# Designing an antibody against a bacterial MoaD/ThiS family protein

Target sequence: MKVKVKFFATFRELFGGEAKEVELGSGSNIQDLLNLLCDSRQRRQEIFDRSGKLRPYIKILKNGRDIKFLEGVRIELEGEPIQFLGGIHAKLADGDMVAIFPPVGGG

Starting Fv, with heavy chain (HC) and light chain (LC) each numbered sequentially: VH: EVQLQESGPSLVKPSQTLSLTCSVTGDSISNGDLSWIRKFPGNKLEYMGYIFANGYTKYHPSLKSRISITRDTSKNQYYLQLNSVTTEDTATYYCASDIGEVWGAGTTVTVSS VL: DIVLTQSPATLSVTPGDSVSLSCRASQSVNNYLHWYQQKSHESPRLLIKYATTRESGIPSRFSGSGSGTDFTLSINSVETEDFGMYFCQQDHNLEPTFGGGTKLEIK

Modelled complex:
Amino acid sequence: MKVKVKFFATFRELFGGEAKEVELGSGSNIQDLLNLLCDSRQRRQEIFDRSGKLRPYIKILKNGRDIKFLEGVRIELEGEPIQFLGGIHAKLADGDMVAIFPPVGGG
Amino acid sequence: EVQLQESGPSLVKPSQTLSLTCSVTGDSISNGDLSWIRKFPGNKLEYMGYIFANGYTKYHPSLKSRISITRDTSKNQYYLQLNSVTTEDTATYYCASDIGEVWGAGTTVTVSS
Amino acid sequence: DIVLTQSPATLSVTPGDSVSLSCRASQSVNNYLHWYQQKSHESPRLLIKYATTRESGIPSRFSGSGSGTDFTLSINSVETEDFGMYFCQQDHNLEPTFGGGTKLEIK
Repeated sequence: MKVKVKFFATFRELFGGEAKEVELGSGSNIQDLLNLLCDSRQRRQEIFDRSGKLRPYIKILKNGRDIKFLEGVRIELEGEPIQFLGGIHAKLADGDMVAIFPPVGGG
Repeated sequence: EVQLQESGPSLVKPSQTLSLTCSVTGDSISNGDLSWIRKFPGNKLEYMGYIFANGYTKYHPSLKSRISITRDTSKNQYYLQLNSVTTEDTATYYCASDIGEVWGAGTTVTVSS
Repeated sequence: DIVLTQSPATLSVTPGDSVSLSCRASQSVNNYLHWYQQKSHESPRLLIKYATTRESGIPSRFSGSGSGTDFTLSINSVETEDFGMYFCQQDHNLEPTFGGGTKLEIK
């Protein structure tokens, strides 16, 4: 599948342009996209913290919606939630557009 | 304090699969990156691959067809698998954290008939 | 692959001498260049990270300089425990490579 990625502010320089088209395997999510985009140590350090989580205050929109507000997939065993697949685990589809914004600087 | 220790066979026959374990003790590094590096006879170091804290892997292109790096975060263990070994894979194998702040003691593997 | 060329291959000195070890990259690695010491029968030990930052616990006689393609490890007043191999390593593009090493030996 193909996804269009738009970069804003300082991320345009970091990722070498305003937009990229990225080819992903079927069933890929936002985290898979980010791992693929971060093909240098600098890119990886700007996007992920040392624990591999998205750094605070980075904003990611999927088709104009912040991924924090996308409904996740809840996986249950005997009525108990055992996994929640939202945020950076949100699934991508062919033709999706993803916008990525750096933290708003304080300071 | 994080400590790393490699374990596995010291002798492997050509065409077999080399399997090594990196055990982590002290503080958890399940939230950190881990890499495998090997040192050949003659003091040449070769980076083999990463497994990142989020589980993503990246391998040296020359090894990509026969290497696998995995982990079990519940056991604080990381694994190296290298398929179809030859005598040229004889080396001391290390695991290391992130940019090498911590290295394991190393384990020497000889590939020989 | 980014090739790192270390020189000299061997450096013979008397304790108390000051020395400089060179590492040259085939293309820019910005500051993603690290220095390691390896003594016989020991694992490598990180000395300098990101070209210039001394790792915690490393004596102040070790320092790093450079950026881009030309890097130097300096040891002011070599001590007897400093003899061994020194490697540079780049991690700019997540395909790390090592230099061939410099052997620091007693004259």

All structures here are predicted, and every verdict on binding is computed from them, not measured.

## CDR-H1 and CDR-L3

Q: What happens when the starting design takes HC D33Q and L34W together with LC H92R and P96S?

A: Computed binding goes up, and this variant becomes the incumbent. HC position 33 trades a salt bridge with target Arg41 for a hydrogen bond to target Arg44. LC Arg92 keeps the backbone hydrogen bond to target Arg41, while HC Trp34 and LC Ser96, like their predecessors, make no steady contact.

CDR-H1 now gathers around target Arg50: HC Asp27 forms a salt bridge, Asn31 packs against it and Gly32 bonds backbone to backbone. Lost are the HC Glu101 salt bridge to that arginine and the hydrogen bonds from HC Tyr50 to target Arg41 and LC Tyr50 to target Gln45. No single swap can claim the gain.

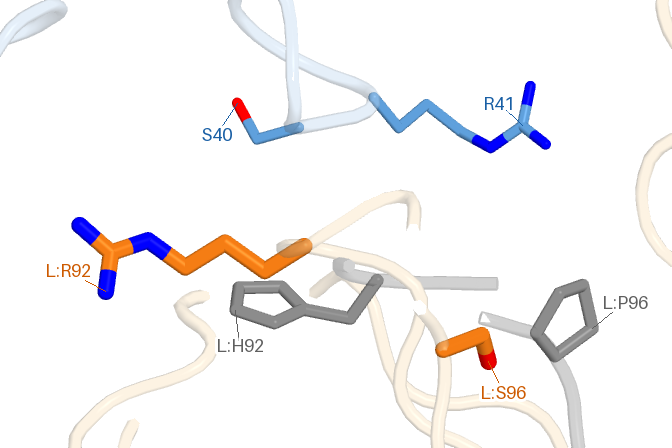
LC H92R and P96S with target Ser40 and Arg41, showing old side chains in gray, new ones in orange and target residues in blue. These views use one predicted model apiece and draw its polar contacts as dashes; the discussion ignores those that don't recur across predictions.

Q: What does HC S30A do in CDR-H1?

A: It sends computed binding up, so Ala30 joins the incumbent. Serine and alanine both merely graze target Ser51, and the contacts do not explain why dropping the hydroxyl helps.

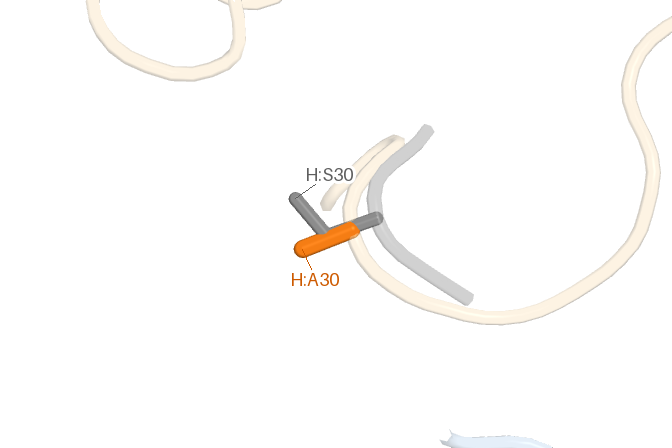
HC S30A, with no target residue near enough to be drawn.

Q: How does the incumbent respond to HC N31E and A53N with LC N93E and L94K?

A: Computed binding goes sharply down, and no reliable pose emerges. In the incumbent, HC Asn31 rests against target Arg50 and Ser51, HC Ala53 against target Ser51, and LC Asn93 brushes target Asp39 and Ser40. LC Leu94 lies across target Asp39, Ser40, Arg41 and Arg44, with a backbone hydrogen bond to Asp39. Lysine there might be repelled by the arginines, but the blame cannot be divided.

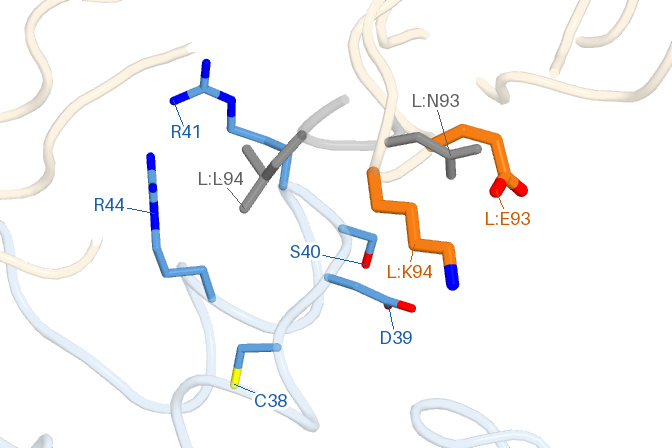
LC L94K and N93E laid onto the earlier design's pose, with target Cys38, Asp39, Ser40, Arg41 and Arg44.

Q: And if the swaps are HC N31S and LC L94E?

A: Again computed binding drops a long way. HC Ser31 replaces packing with a hydrogen bond to the backbone of target Arg50. LC Glu94 keeps its backbone bond and packing at target Asp39, but loses the rest of leucine's footprint and brings like charges together. That is a plausible cause, though not an isolated one. New hydrogen bonds from HC Tyr50 to target Arg44 and LC Tyr50 to target Gln45 do not compensate.

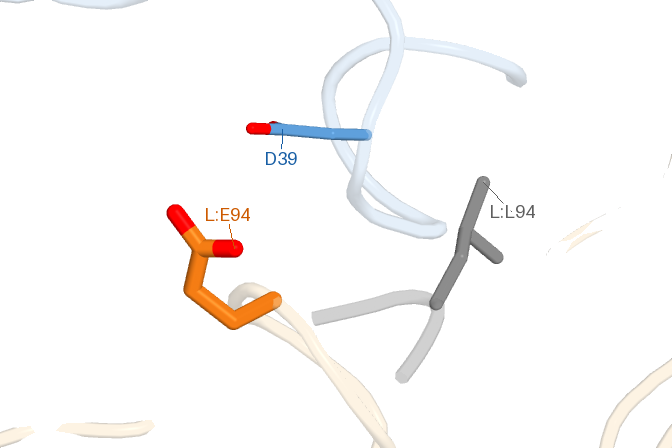
LC L94E beside target Asp39, with the old binder laid onto the new pose.

## CDR-H2 and the light-chain loops

Q: Where does HC F52G, paired with LC N30Q in CDR-L1, take the design?

A: Far down in computed binding, with no dependable pose. HC Phe52 packs against target Arg44, Phe48 and Gly52, whereas LC Asn30 only skims target Gln42. Removing the whole aromatic side chain is therefore the likelier culprit.

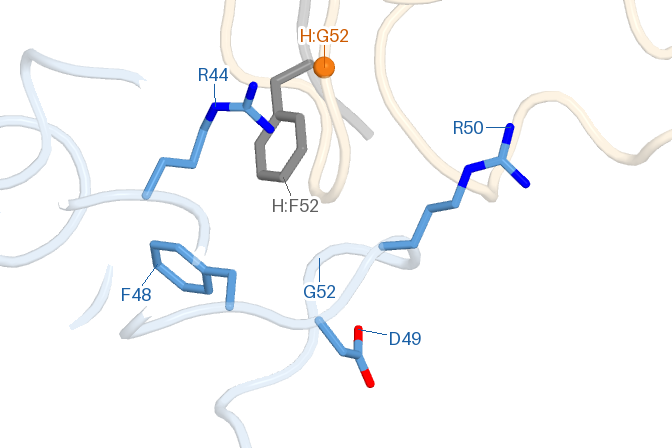
HC F52G with target Arg44, Phe48, Asp49, Arg50 and Gly52.

Q: What about HC A53G and N54D, further along CDR-H2?

A: This round also brings a large fall in computed binding and leaves the pose uncertain. HC Ala53 normally packs on target Ser51, while HC Asn54 lies against target Gln31 and Gly52 and hydrogen-bonds to target Asn35. Glycine loosens the loop, and aspartate replaces a hydrogen-bond donor with a charge; either could matter.

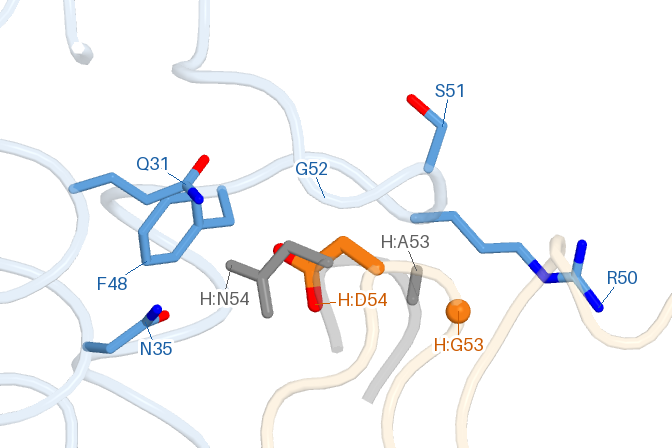
HC N54D and A53G laid onto the earlier design's pose, with target Gln31, Asn35, Phe48, Arg50, Ser51 and Gly52.

Q: How do HC F52W and LC N93D fare?

A: Computed binding goes up, and both swaps enter the incumbent. HC Trp52 still packs on target Arg44 and Gly52, but exchanges target Phe48 for Arg50. A broad, electron-rich ring suits arginine neighbours, which may explain the gain. LC Asp93 touches target Asp39 and Ser40 as lightly as asparagine does, though its contribution cannot be separated.

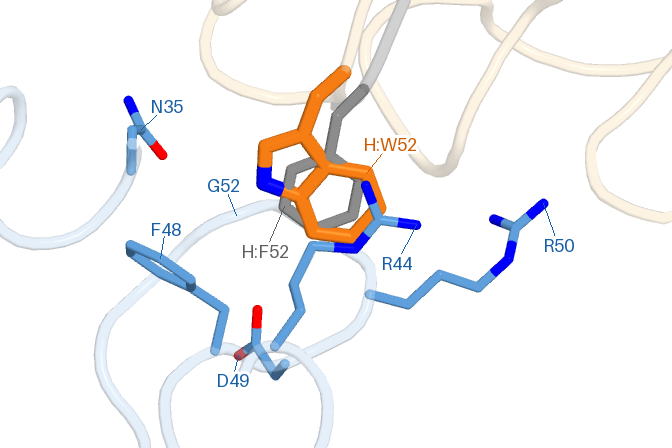
HC F52W with target Asn35, Arg44, Phe48, Asp49, Arg50 and Gly52.

## CDR-L3 and CDR-H1 revisited

Q: What follows from LC L94Y alone?

A: Computed binding goes steeply down. Tyrosine retains the backbone bond and packing at target Asp39 but gives up target Ser40, Arg41 and Arg44. HC Tyr50 engages target Arg44 and LC Tyr50 packs on target Arg41, without making up the loss. This lone swap suggests that a rigid ring fits poorly where branched leucine sits.

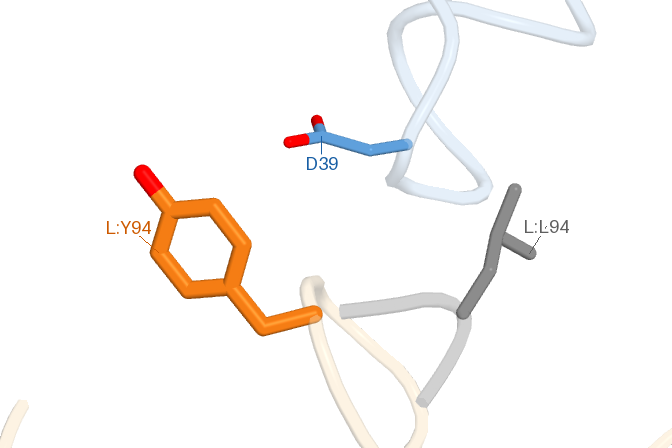
LC L94Y beside target Asp39, with the old binder laid onto the new pose.

Q: Does LC L94M, accompanied by LC D93E, behave differently?

A: Computed binding goes down here too, though less severely. LC Glu93 remains at the fringe of target Asp39 and Ser40. Flexible, nonpolar LC Met94 preserves leucine's contacts except with target Arg44, which HC Tyr50 now hydrogen-bonds. The milder loss fits the idea that methionine is a closer mimic of leucine.

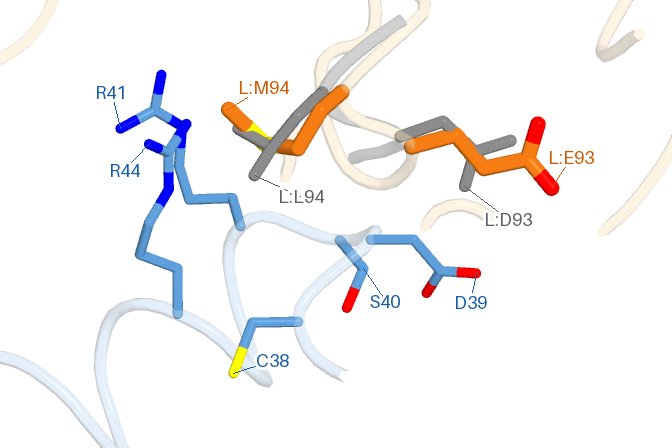
LC L94M and D93E with target Cys38, Asp39, Ser40, Arg41 and Arg44.

Q: What is the effect of lengthening an acid in CDR-H1 with HC D27E?

A: Computed binding holds about level, so the incumbent keeps HC Asp27. Glutamate forms the same salt bridge with target Arg50, whose flexible side chain can presumably accommodate either length.

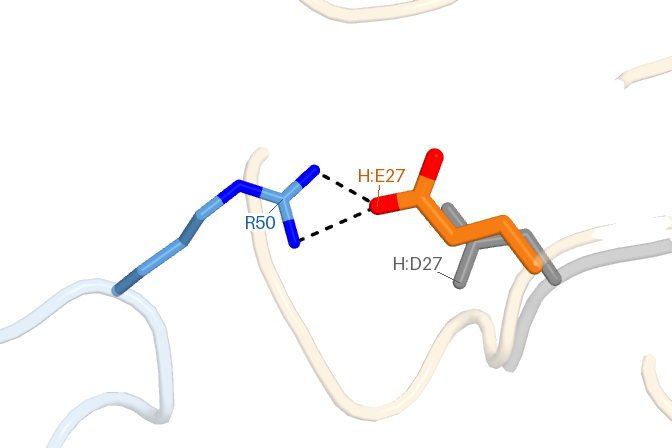
HC D27E with target Arg50.

Q: What comes of LC R92G?

A: Down goes computed binding. The backbone hydrogen bond to target Arg41 survives, and HC Tyr50 adds one to target Arg44, so the contacts offer no clear explanation. Glycine may leave CDR-L3 too mobile.

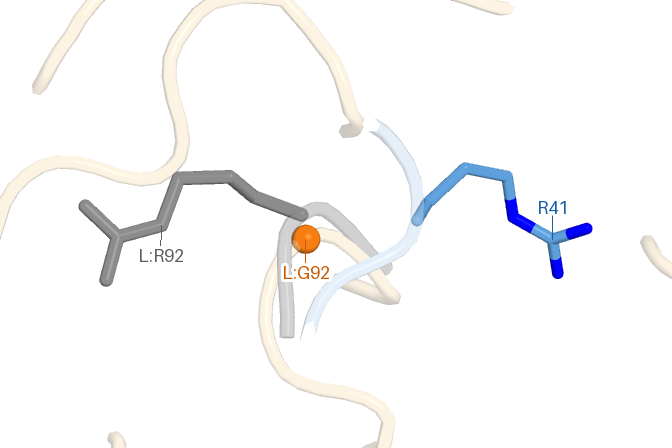
LC R92G with target Arg41.

Q: Suppose the CDR-H1 acid becomes an amide, through HC D27N?

A: Computed binding is essentially unchanged, and the incumbent stands. HC Asn27 makes no steady contact, but HC Asp98 picks up a salt bridge with target Arg50. The bridge from HC position 27 thus seems dispensable, perhaps because another acid can step in.

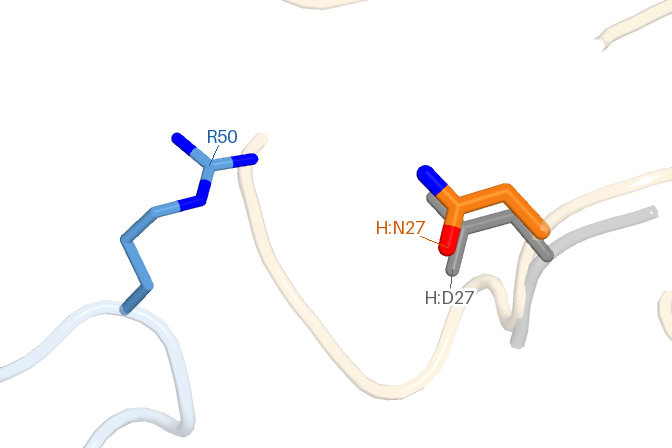
HC D27N with target Arg50.

## Around target Arg41 and Arg44

Q: How does the design take HC D98T in CDR-H3 with LC Y32L in CDR-L1?

A: The pair sends computed binding down. HC Thr98 cannot keep aspartate's salt bridge with target Arg41. LC Leu32 still packs on that arginine, but lacks a ring to attract its charge. Either loss could be responsible, and HC Tyr50 bonding and packing with target Arg44 does not offset them.

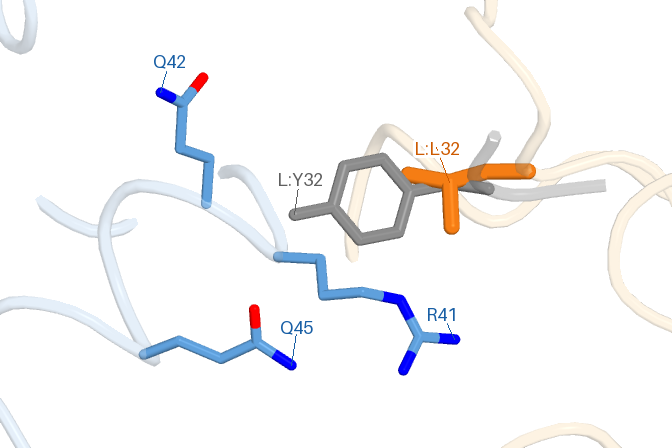
LC Y32L with target Arg41, Gln42 and Gln45.

Q: What happens with LC Y50H in CDR-L2 and LC R92P?

A: Computed binding falls heavily. LC His50 loses only a faint touch on target Gln45. LC Pro92, however, loses the backbone hydrogen bond to target Arg41, barely brushing it and Ser40, and the bond from LC Leu94 to target Asp39 vanishes too. Proline probably distorts the loop. HC Tyr50 again bonds to target Arg44, to no avail.

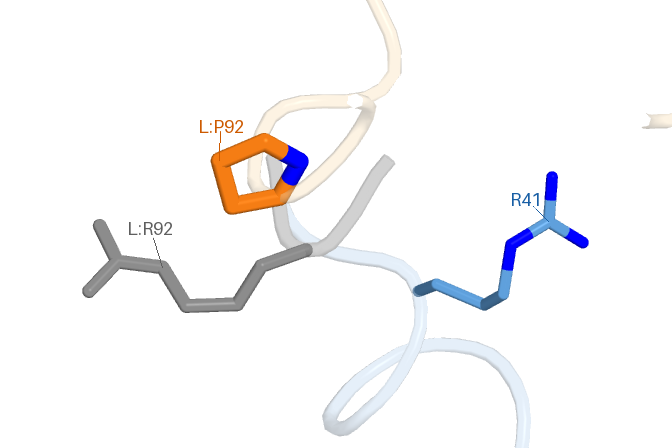
LC R92P with target Arg41.

Q: What do HC Q33N and LC Y50I produce?

A: Computed binding goes down, and the incumbent stays. The shorter HC Asn33 still hydrogen-bonds to target Arg44, now joined by HC Tyr50, while LC Ile50 drops the slight contact with target Gln45. These small changes do not account for the result.

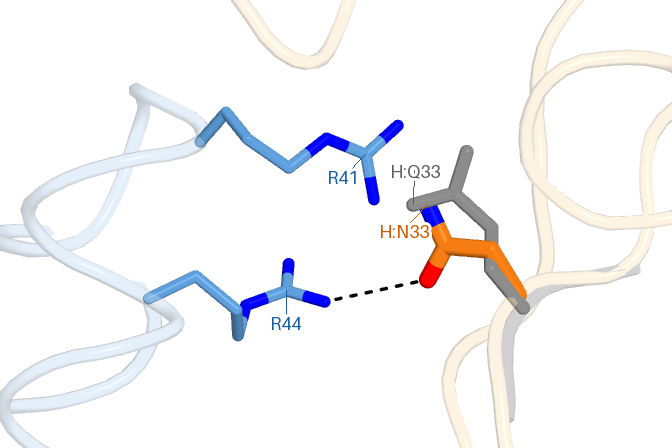
HC Q33N with target Arg41 and Arg44.

## What this target wants

The best design comes from the seventh round and carries HC S30A, D33Q, L34W and F52W with LC H92R, N93D and P96S. Its interface is confidently modelled, and its computed binding is far above the start's.

Final sequence: VH: EVQLQESGPSLVKPSQTLSLTCSVTGDSIANGQWSWIRKFPGNKLEYMGYIWANGYTKYHPSLKSRISITRDTSKNQYYLQLNSVTTEDTATYYCASDIGEVWGAGTTVTVSS VL: DIVLTQSPATLSVTPGDSVSLSCRASQSVNNYLHWYQQKSHESPRLLIKYATTRESGIPSRFSGSGSGTDFTLSINSVETEDFGMYFCQQDRDLESTFGGGTKLEIK

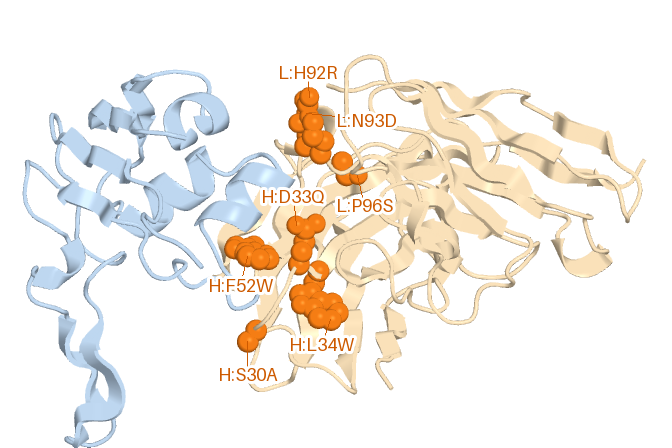
The whole final complex, with the target pale blue, the binder pale orange and side chains that differ from the start as orange spheres.

The predictions favor a binder organized around the target's arginines. Target Arg41 takes acids at HC Asp98 and LC Asp91, a ring at LC Tyr32 and a backbone bond from LC Arg92. Target Arg44 takes an amide at HC Gln33 and a large aromatic at HC Trp52. That ring also reaches target Arg50, alongside HC Asn31 and the backbone of HC Gly32, while HC position 27 tolerates an acid or an amide.

They also favor branched, nonpolar leucine at LC 94, small alanines at HC 30 and 53, and neutral HC Asn54 and Tyr56 against target Asn35.

They weigh against a ring or charge at LC 94, glycine or proline at LC 92, and glycine at HC 52, although several of these appear only alongside other swaps. An added contact is not enough by itself: the hydrogen bond from HC Tyr50 to target Arg44 turns up only in designs whose computed binding goes down.